The site on this cadherin repeat domain-containing protein from Aliivibrio fischeri poses a mixed chemical problem. A binder must accommodate the opposite charges of K41 and D44, another lysine at K49, hydrophobic side chains such as I47 and I64, and a strand surface of threonines, glycine and glutamine.

Target sequence: MGPVTDSNTAENTLSENAEVGTVVNITGLAVDPDGDEVSYKLSDADIAKGLFAIDATTGVVTLIGNLDHEVADSHSITIIATSTDGSTSQESFEITVTDADGStarting antibody Fv: VH: QVQLQQSGPRLVRPSQTLSLTCAISGDSISNRISVLSWIRQSPSRGLEWLGRTYNSPYFLDDYAVSVKSRITVNPDTSRNQFTLQLNSVTPEDTALYYCARLVAEEEDPDTMKEYWGQGTLVTVSS VL: QSALTQPASVSGSPGQSITISCTGTSSDIGAFNEVSWYQQHPDKAPKVLLYEVSKRISGVSSRFSGSKSGNTASLTISGLQAEDQADYHCSSDNVGFERVFGGGTKLTVL

Folding the sequences together gives this model.
């Protein structure tokens, strides 16, 4: 299995005022050279933060919690990919949180 | 102070269902996503992870293949606890059972905290 | 028949550094950075020291450090103290999203 990449070319940036359900501009992509289906998951530590989720099929990352630029101006997530043949890959990506006007 | 307090039977007969409860004090189970796990320990097999739930619609629960057909982990937010049910037990299920909860620190969300219950020794015997 | 292999015992003197290995396969330690280390004193529940190979749980001393190379993870304890005498366990996720444990290592501080 190839490395996990971000197939979304837009900047990985969110306003602290982004609503739950906002698509983060990270789409995890790993290619299995044998064509086996790939599934995606976040690490347990990233899940426990309660801020982001990933669609197991599409690799699309969405916001599921409230951001606060005063607490953190960036977040790192680790996307884990597995294929049906048992091969795996993972990579970390950074999400920048911008301050709301003030 | 966050604490995990376990309760449940110490003796269960073969073919019955083992039910254990892990009660959380000092924090709310529904306050934020956390990883809620059951682990058991025996002299012959050492530590053995049984399963986890995230108590969230966004994530699927995971169970060990060896018990997947017999196990359920259920959060109960109204009682601030989560339970283990293990059906059709055999003497091989005799072990010291632990619950555990992983959460992010409120003041430093890049740092994790993990809490364990005190352990419940369960004997499966006729 | 633990999924991960640890030495049965390790010993050291106060002030020394020791390293405990945890060897798995390309389907667990080699595949993921979901490696954790636990300290367990007699008759006590395990206490997590490290997660994600090298990240310390809140409140854990910097004397505990972790690393991974290929299919082997390592816990290093520097500046050994008498209170470090305990059993140490490693764990990793595997490709089935199960968490698997090593057989444990008894650390004796002379």
């Amino acid at each position: 299995m190839g490395p996990v990449t971000d197939s979304n070319t837009a900047e990985n940036t969110l306003s602290e005022n982004a609503e739950v359900g906002t698509v983060v501009n990270i789409t995890g992509l790993a290619v299995d050279p044998d064509g086996d289906e790939v599934s995606y998951k976040l690490s347990d530590a990233d899940i426990a933060k309660g801020l982001f989720a990933i669609d197991a099929t599409t690799g699309v990352v969405t916001l599921i919690g409230n951001l606060d630029h005063e607490v953190a101006d960036s977040h790192s997530i680790t996307i884990i990919a597995t294929s049906t043949d048992g091969s795996t890959s993972q990579e970390s990506f950074e999400i920048t949180v911008t301050d709301a006007d003030g | 102070q966050v604490q995990l307090q376990q309760s449940g039977p110490r003796l269960v007969r073969p073919s019955q269902t083992l039910s254990l409860t892990c009660a959380i004090s000092g924090d709310s189970i529904s306050n934020r996503i956390s990883v809620l796990s059951w682990i058991r320990q025996s002299p012959s097999r050492g530590l053995e992870w049984l399963g986890r739930t995230y108590n969230s619609p966004y994530f699927l629960d995971d169970y060990a293949v060896s018990v997947k057909s017999r196990i359920t982990v259920n959060p109960d937010t109204s009682r601030n606890q989560f339970t283990l049910q293990l059906n059709s037990v055999t003497p091989e299920d005799t072990a010291l059972y632990y619950c555990a909860r992983l959460v992010a620190e409120e003041e430093d969300p890049d740092t994790m905290k993990e809490y364990w219950g005190q352990g419940t020794l369960v004997t499966v015997s006729s | 028949q633990s999924a991960l292999t640890q030495p049965a015992s390790v010993s050291g003197s106060p002030g020394q550094s020791i390293t405990i290995s945890c060897t798995g396969t390309s389907s667990d330690i080699g595949a993921f950075n979901e490696v954790s280390w636990y300290q367990q004193h007699p008759d006590k529940a395990p206490k997590v020291l490290l997660y994600e190979v090298s990240k310390r749980i809140s409140g854990v001393s910097s004397r505990f450090s972790g690393s991974k190379s290929g299919n082997t993870a390592s816990l290093t304890i520097s500046g050994l103290q008498a209170e470090d005498q305990a059993d140490y366990h490693c764990s990793s996720d595997n490709v089935g999203f199960e968490r698997v444990f090593g057989g444990g290592t008894k650390l004796t501080v002379l």

All structures and binding effects here are computed predictions, not laboratory measurements. Numbering runs sequentially along each chain, and residues without a heavy-chain or light-chain label belong to the target.

## Variant 1

Heavy-chain Y58→M + L102→R and light-chain V95→Q replace, respectively, a tyrosine against A53 and I64, a leucine grazing D44 and A48, and a valine against G86 and T88. The variant scores below the starting design, which remains the current lead. Methionine loses I64, and glutamine trades the valine's packing for a hydrogen bond to the G86 backbone. Reduced nonpolar contact may be responsible.

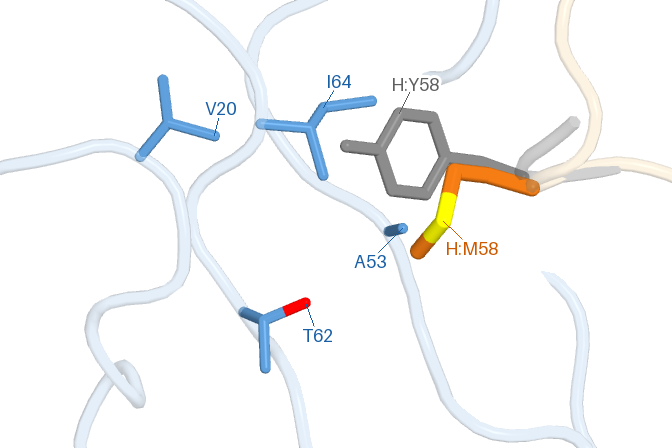
Heavy-chain Y58→M near A53 and I64, with the old side chain gray, the new one orange and target residues blue. The close-ups each come from a single predicted structure, whose polar contacts are dashed; the discussion ignores those that don't recur across predictions.

## Variant 2

Heavy-chain Y58→H changes the ring on A53 and I64, while light-chain A31→G + F32→L changes residues on T88, the phenylalanine also meeting I80. Predicted binding is improved, making this the current lead. Histidine keeps I64, leucine keeps T88, and the glycine backbone hydrogen-bonds to T88. Smaller side chains may let the light-chain loop settle against the strand, though no mutation is tested alone.

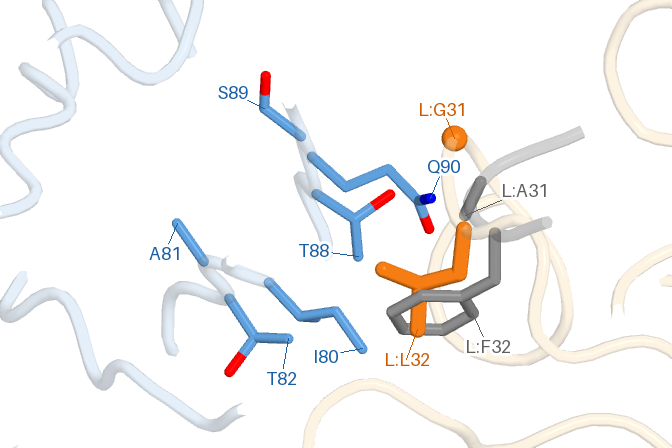
Light-chain A31→G + F32→L beside I80, T88 and Q90.

## Variant 3

Heavy-chain F59→M removes a ring lying across I47, A53 and I64. Light-chain N33→D + E52→M alters marginal contacts, the first with Q90 and the second with S43 and A45. The result is a predicted loss. Both light-chain replacements engage those neighbors more closely, but heavy-chain M59 retains only I47, suggesting that coverage of the hydrophobic patch outweighs those additions.

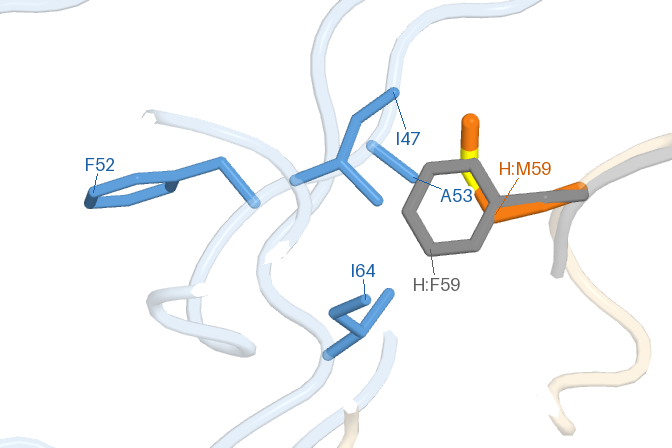
Heavy-chain F59→M beside I47, A53 and I64.

## Variant 4

Heavy-chain H58→I swaps the histidine resting on I64. Predicted binding is essentially unchanged, so the mutation is not kept. Isoleucine also contacts I64, and heavy-chain P109 picks up V71. The I64 contact apparently does not require a ring.

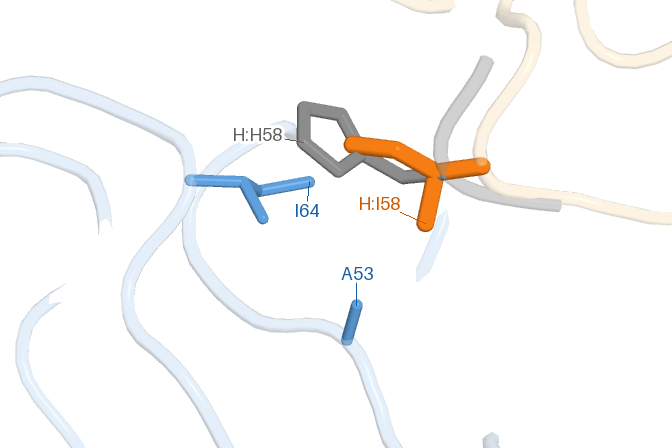
Heavy-chain H58→I near A53 and I64.

## Variant 5

Heavy-chain Y54→F deletes a hydroxyl bonded to K41 and D44. Light-chain E34→K + F97→N replaces a glutamate against S43 and a ring against K41, I80 and T82. This variant is expected to be a much weaker binder. Heavy-chain F54 holds only I47, light-chain K34 makes glancing contacts, and light-chain N97 exchanges broad packing for a hydrogen bond to K41. Stripping both polar and nonpolar contacts around K41 probably contributes.

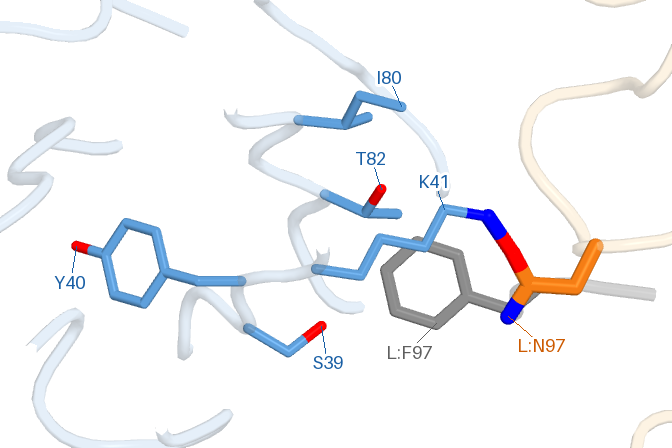
Light-chain F97→N beside K41, I80 and T82.

## Variant 6

Light-chain S26→N changes a serine with no consistent target contact. It scores about level with the current lead and is set aside. Asparagine likewise stays unengaged, which may explain the tolerance, although heavy-chain M112 gains contact with K49.

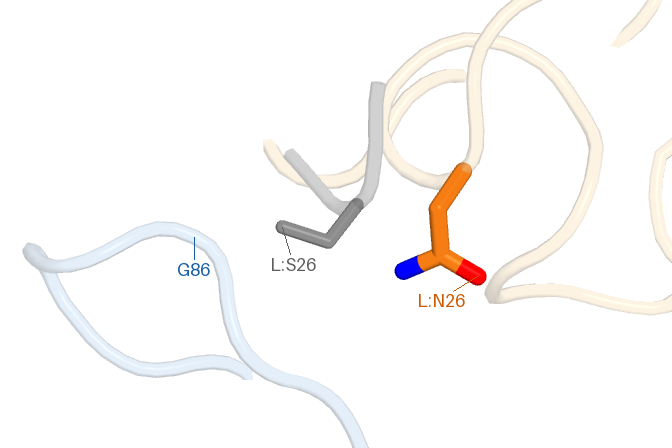
Light-chain S26→N near G86.

## Variant 7

Heavy-chain R52→Y replaces an arginine that forms a salt bridge with D44 but sits near the positive K41. Light-chain S27→N + G30→E changes residues without lasting contacts. Predicted binding holds roughly steady, and the current lead stays. Tyrosine only brushes K41, and the bridge from heavy-chain D62 to K41 also disappears. Relief of charge repulsion may offset the lost salt bridges.

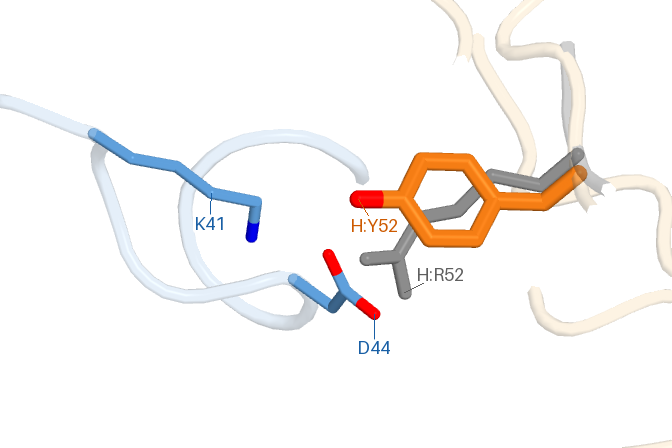
Heavy-chain R52→Y beside K41 and D44.

## Variant 8

Heavy-chain L102→V + D110→L and light-chain Y51→D replace a leucine skimming D44 and A48, an aspartate paired with K49, and a tyrosine skimming A45. A large predicted loss follows. Heavy-chain L110 lies against K49 but cannot balance its charge, the valine only grazes A48, and light-chain D51 finds no stable partner. The broken salt bridge is a plausible cause, though it is not isolated.

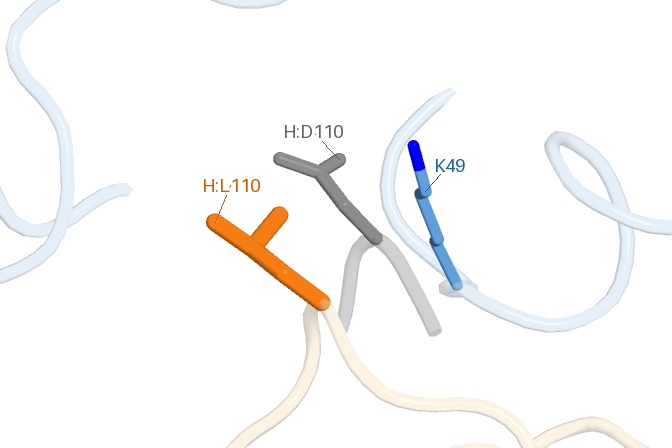
Heavy-chain D110→L beside K49.

## Variant 9

In heavy-chain N31→S + H58→Y with light-chain G96→R, only the histidine starts with a persistent contact, to I64. Predicted binding is about the same, and nothing carries forward. Tyrosine adds A53 while the other two remain unengaged, so that extra contact seems to offer little here.

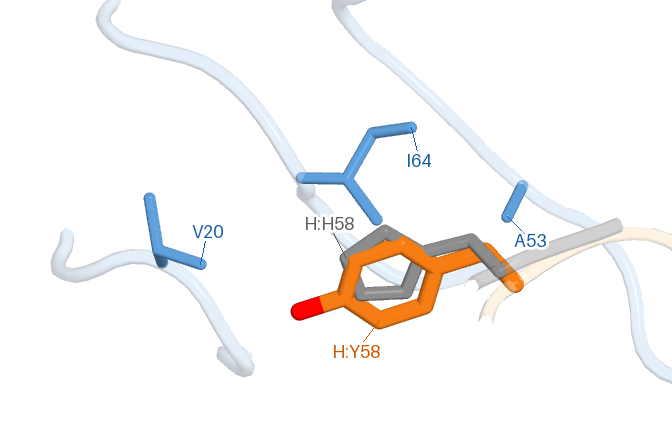
Heavy-chain H58→Y near V20, A53 and I64.

## Variant 10

Heavy-chain H58→Y + F59→Y changes both rings on the I47, A53 and I64 patch, and light-chain N33→D changes a faint Q90 contact. There is no clear predicted gain or loss, so the current lead stands. Heavy-chain Y59 gives up I64 but hydrogen-bonds to the F52 backbone, heavy-chain Y58 covers A53 and I64, and the aspartate rests on Q90. The patch stays covered, perhaps explaining the tie.

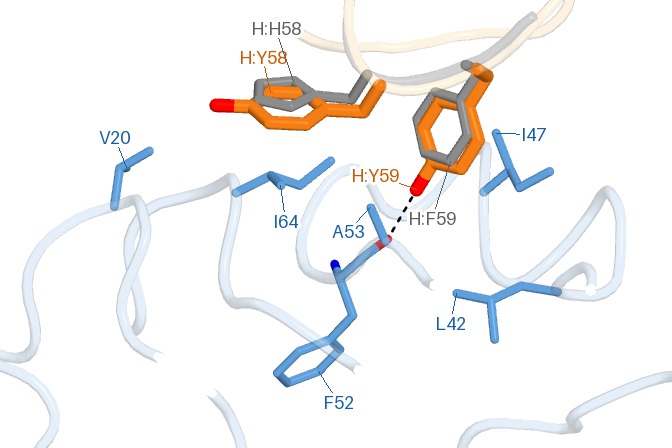
Heavy-chain H58→Y + F59→Y around I47, F52, A53 and I64.

## Variant 11

Heavy-chain V103→R + P109→E puts charges at positions that lightly touch A48 and K49, respectively, while light-chain E34→Y replaces a contact with S43. Predicted binding is reduced. Neither charge finds a firm partner, although tyrosine keeps S43 and adds I80. The contacts do not explain the loss.

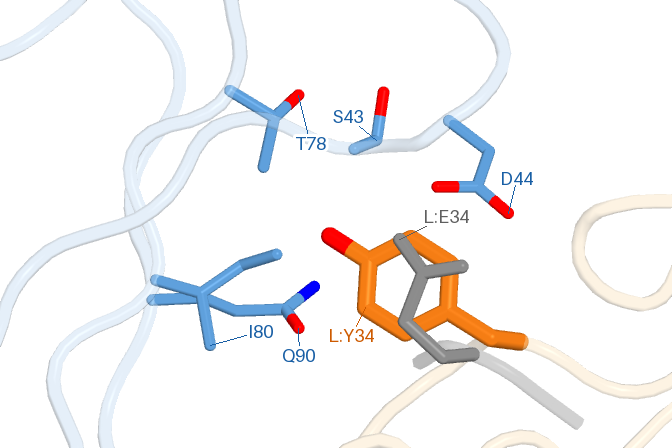
Light-chain E34→Y beside S43 and I80.

## Variant 12

Light-chain S27→N + G30→I + G31→Y changes two unengaged residues and the glycine whose backbone bonds to T88. The variant scores alongside the current lead and is not adopted. Isoleucine meets T88 and tyrosine meets Q90, but the backbone bond goes, as does the heavy-chain D62 bridge to K41. These changes may roughly cancel.

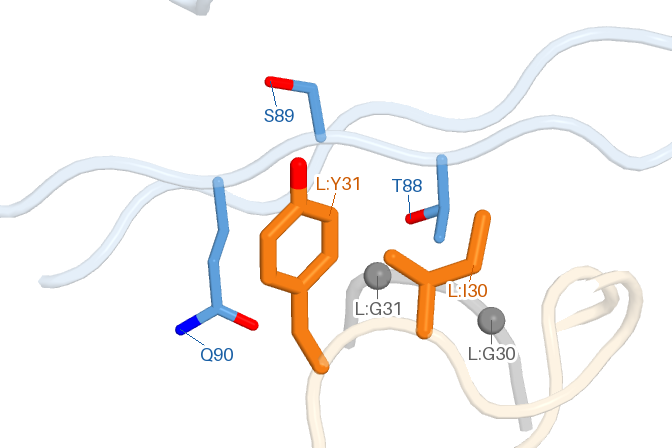
Light-chain G30→I + G31→Y along T88, S89 and Q90.

## Variant 13

Heavy-chain F59→Y + L102→I and light-chain G31→N alter the ring on I47, A53 and I64, the leucine near D44 and A48, and the glycine bonded to T88. The combination is expected to be a weaker binder. Asparagine preserves the backbone bond, and isoleucine brushes A48. Tyrosine again exchanges I64 for the F52 backbone. Unlike variant 10, this one lacks heavy-chain Y58 as possible compensation, but the other mutations could also be responsible.

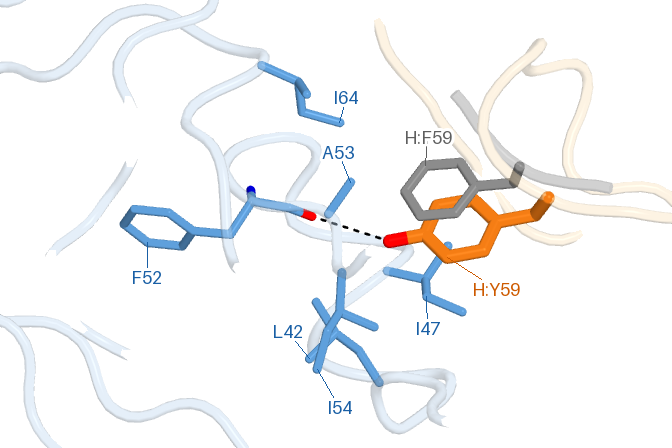
Heavy-chain F59→Y near I47, F52, A53 and I64.

## Variant 14

Light-chain V95→A trims a valine that sits against G86 and T88 and bonds to T82 through its backbone. This brings a predicted gain and becomes the current lead. Alanine keeps G86 and the T82 bond while releasing T88, and heavy-chain M112 gains K49. A methyl group probably fits more comfortably where the loop runs close to the target.

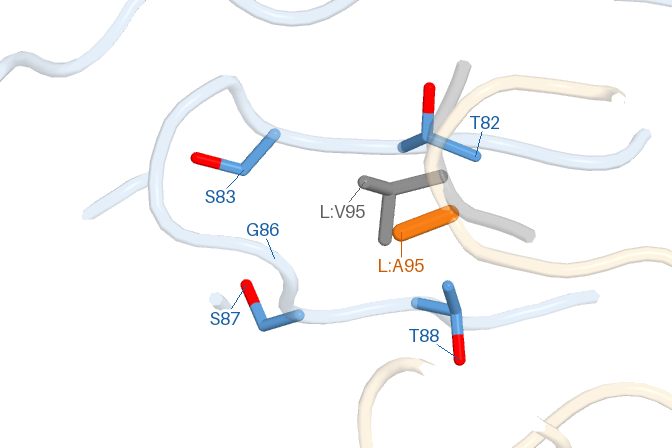
Light-chain V95→A beside T82, G86 and T88.

## Variant 15

Heavy-chain R52→K + Y54→F + F59→E changes the arginine paired with D44, the tyrosine bonded to K41 and D44, and the ring on the hydrophobic patch. It scores below the current lead. Lysine preserves the salt bridge, but the hydroxyl's bonds vanish and glutamate contacts only I47. Both lost hydrogen bonding and a charge on nonpolar surface are likely costs.

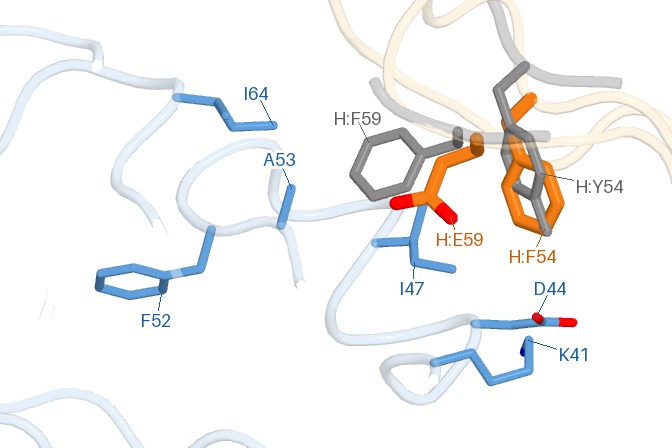
Heavy-chain Y54→F + F59→E around K41, D44, I47 and I64.

## Variant 16

Light-chain A95→L enlarges the alanine that touches G86 and bonds to T82. Predicted binding is sharply reduced. Leucine reaches G86 and T88 but loses the T82 backbone bond, while light-chain S27 and E34 lose their packing. Its bulk appears to push the light chain out of position.

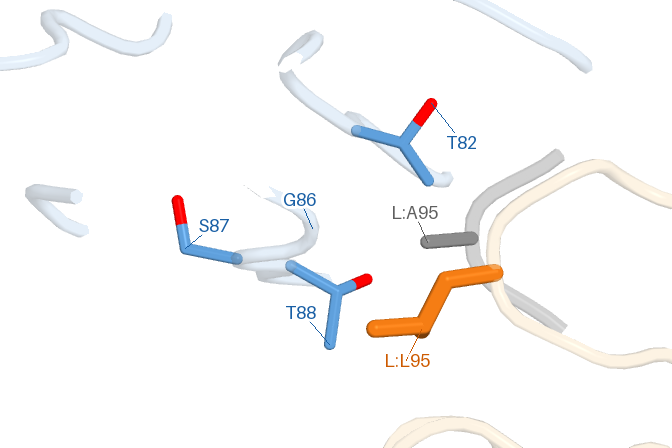
Light-chain A95→L beside T82, G86 and T88.

## Variant 17

Heavy-chain H58→Y + E114→S and light-chain N94→A replace the histidine on I64 and two residues without regular target contacts. The variant scores above the current lead and replaces it. Tyrosine keeps I64, serine stays unengaged, and alanine grazes T88. Light-chain S26 and S27 now bond to T88 through their backbones, the latter also bonding to G86, while the light-chain G31 bond and heavy-chain D62 salt bridge are lost. The benefit may come indirectly from loop repositioning.

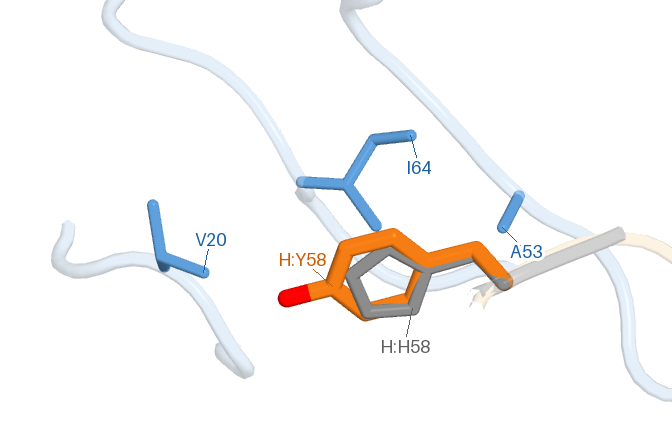
Heavy-chain H58→Y with V20, A53 and I64.

## What the predictions favor

Variant 17 is the best overall and is expected to be a much stronger binder than the start, with a confidently modelled interface. It carries heavy-chain E114→S and light-chain A31→G + F32→L + N94→A + V95→A, with heavy-chain position 58 back at tyrosine.

Final sequence: VH: QVQLQQSGPRLVRPSQTLSLTCAISGDSISNRISVLSWIRQSPSRGLEWLGRTYNSPYFLDDYAVSVKSRITVNPDTSRNQFTLQLNSVTPEDTALYYCARLVAEEEDPDTMKSYWGQGTLVTVSS VL: QSALTQPASVSGSPGQSITISCTGTSSDIGGLNEVSWYQQHPDKAPKVLLYEVSKRISGVSSRFSGSKSGNTASLTISGLQAEDQADYHCSSDAAGFERVFGGGTKLTVL

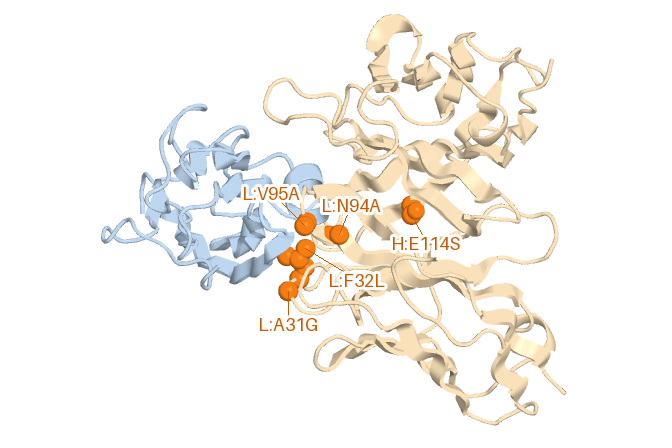
The final complex, with the target pale blue, the binder pale orange and side chains that differ from the start as orange spheres.

The predictions favor polar partners for the target's charges: the heavy-chain Y54 hydroxyl at K41 and D44, and acidic heavy-chain D110 at K49. They also favor broad aromatic packing, with heavy-chain F59 over I47, A53 and I64, and light-chain F97 over K41, I80 and T82. These preferences are inferred from combined mutations. Heavy-chain position 58 is more permissive, accepting histidine, isoleucine or tyrosine.

The clearest isolated preference is for a small side chain at light-chain position 95, where alanine scores above valine and far above leucine. The favored light chain lies close enough to hydrogen-bond through its backbone to T82, T88 and Q90. Avoid crowding that approach, uncovering or charging the hydrophobic patch, and removing the heavy-chain Y54 hydroxyl or D110 charge.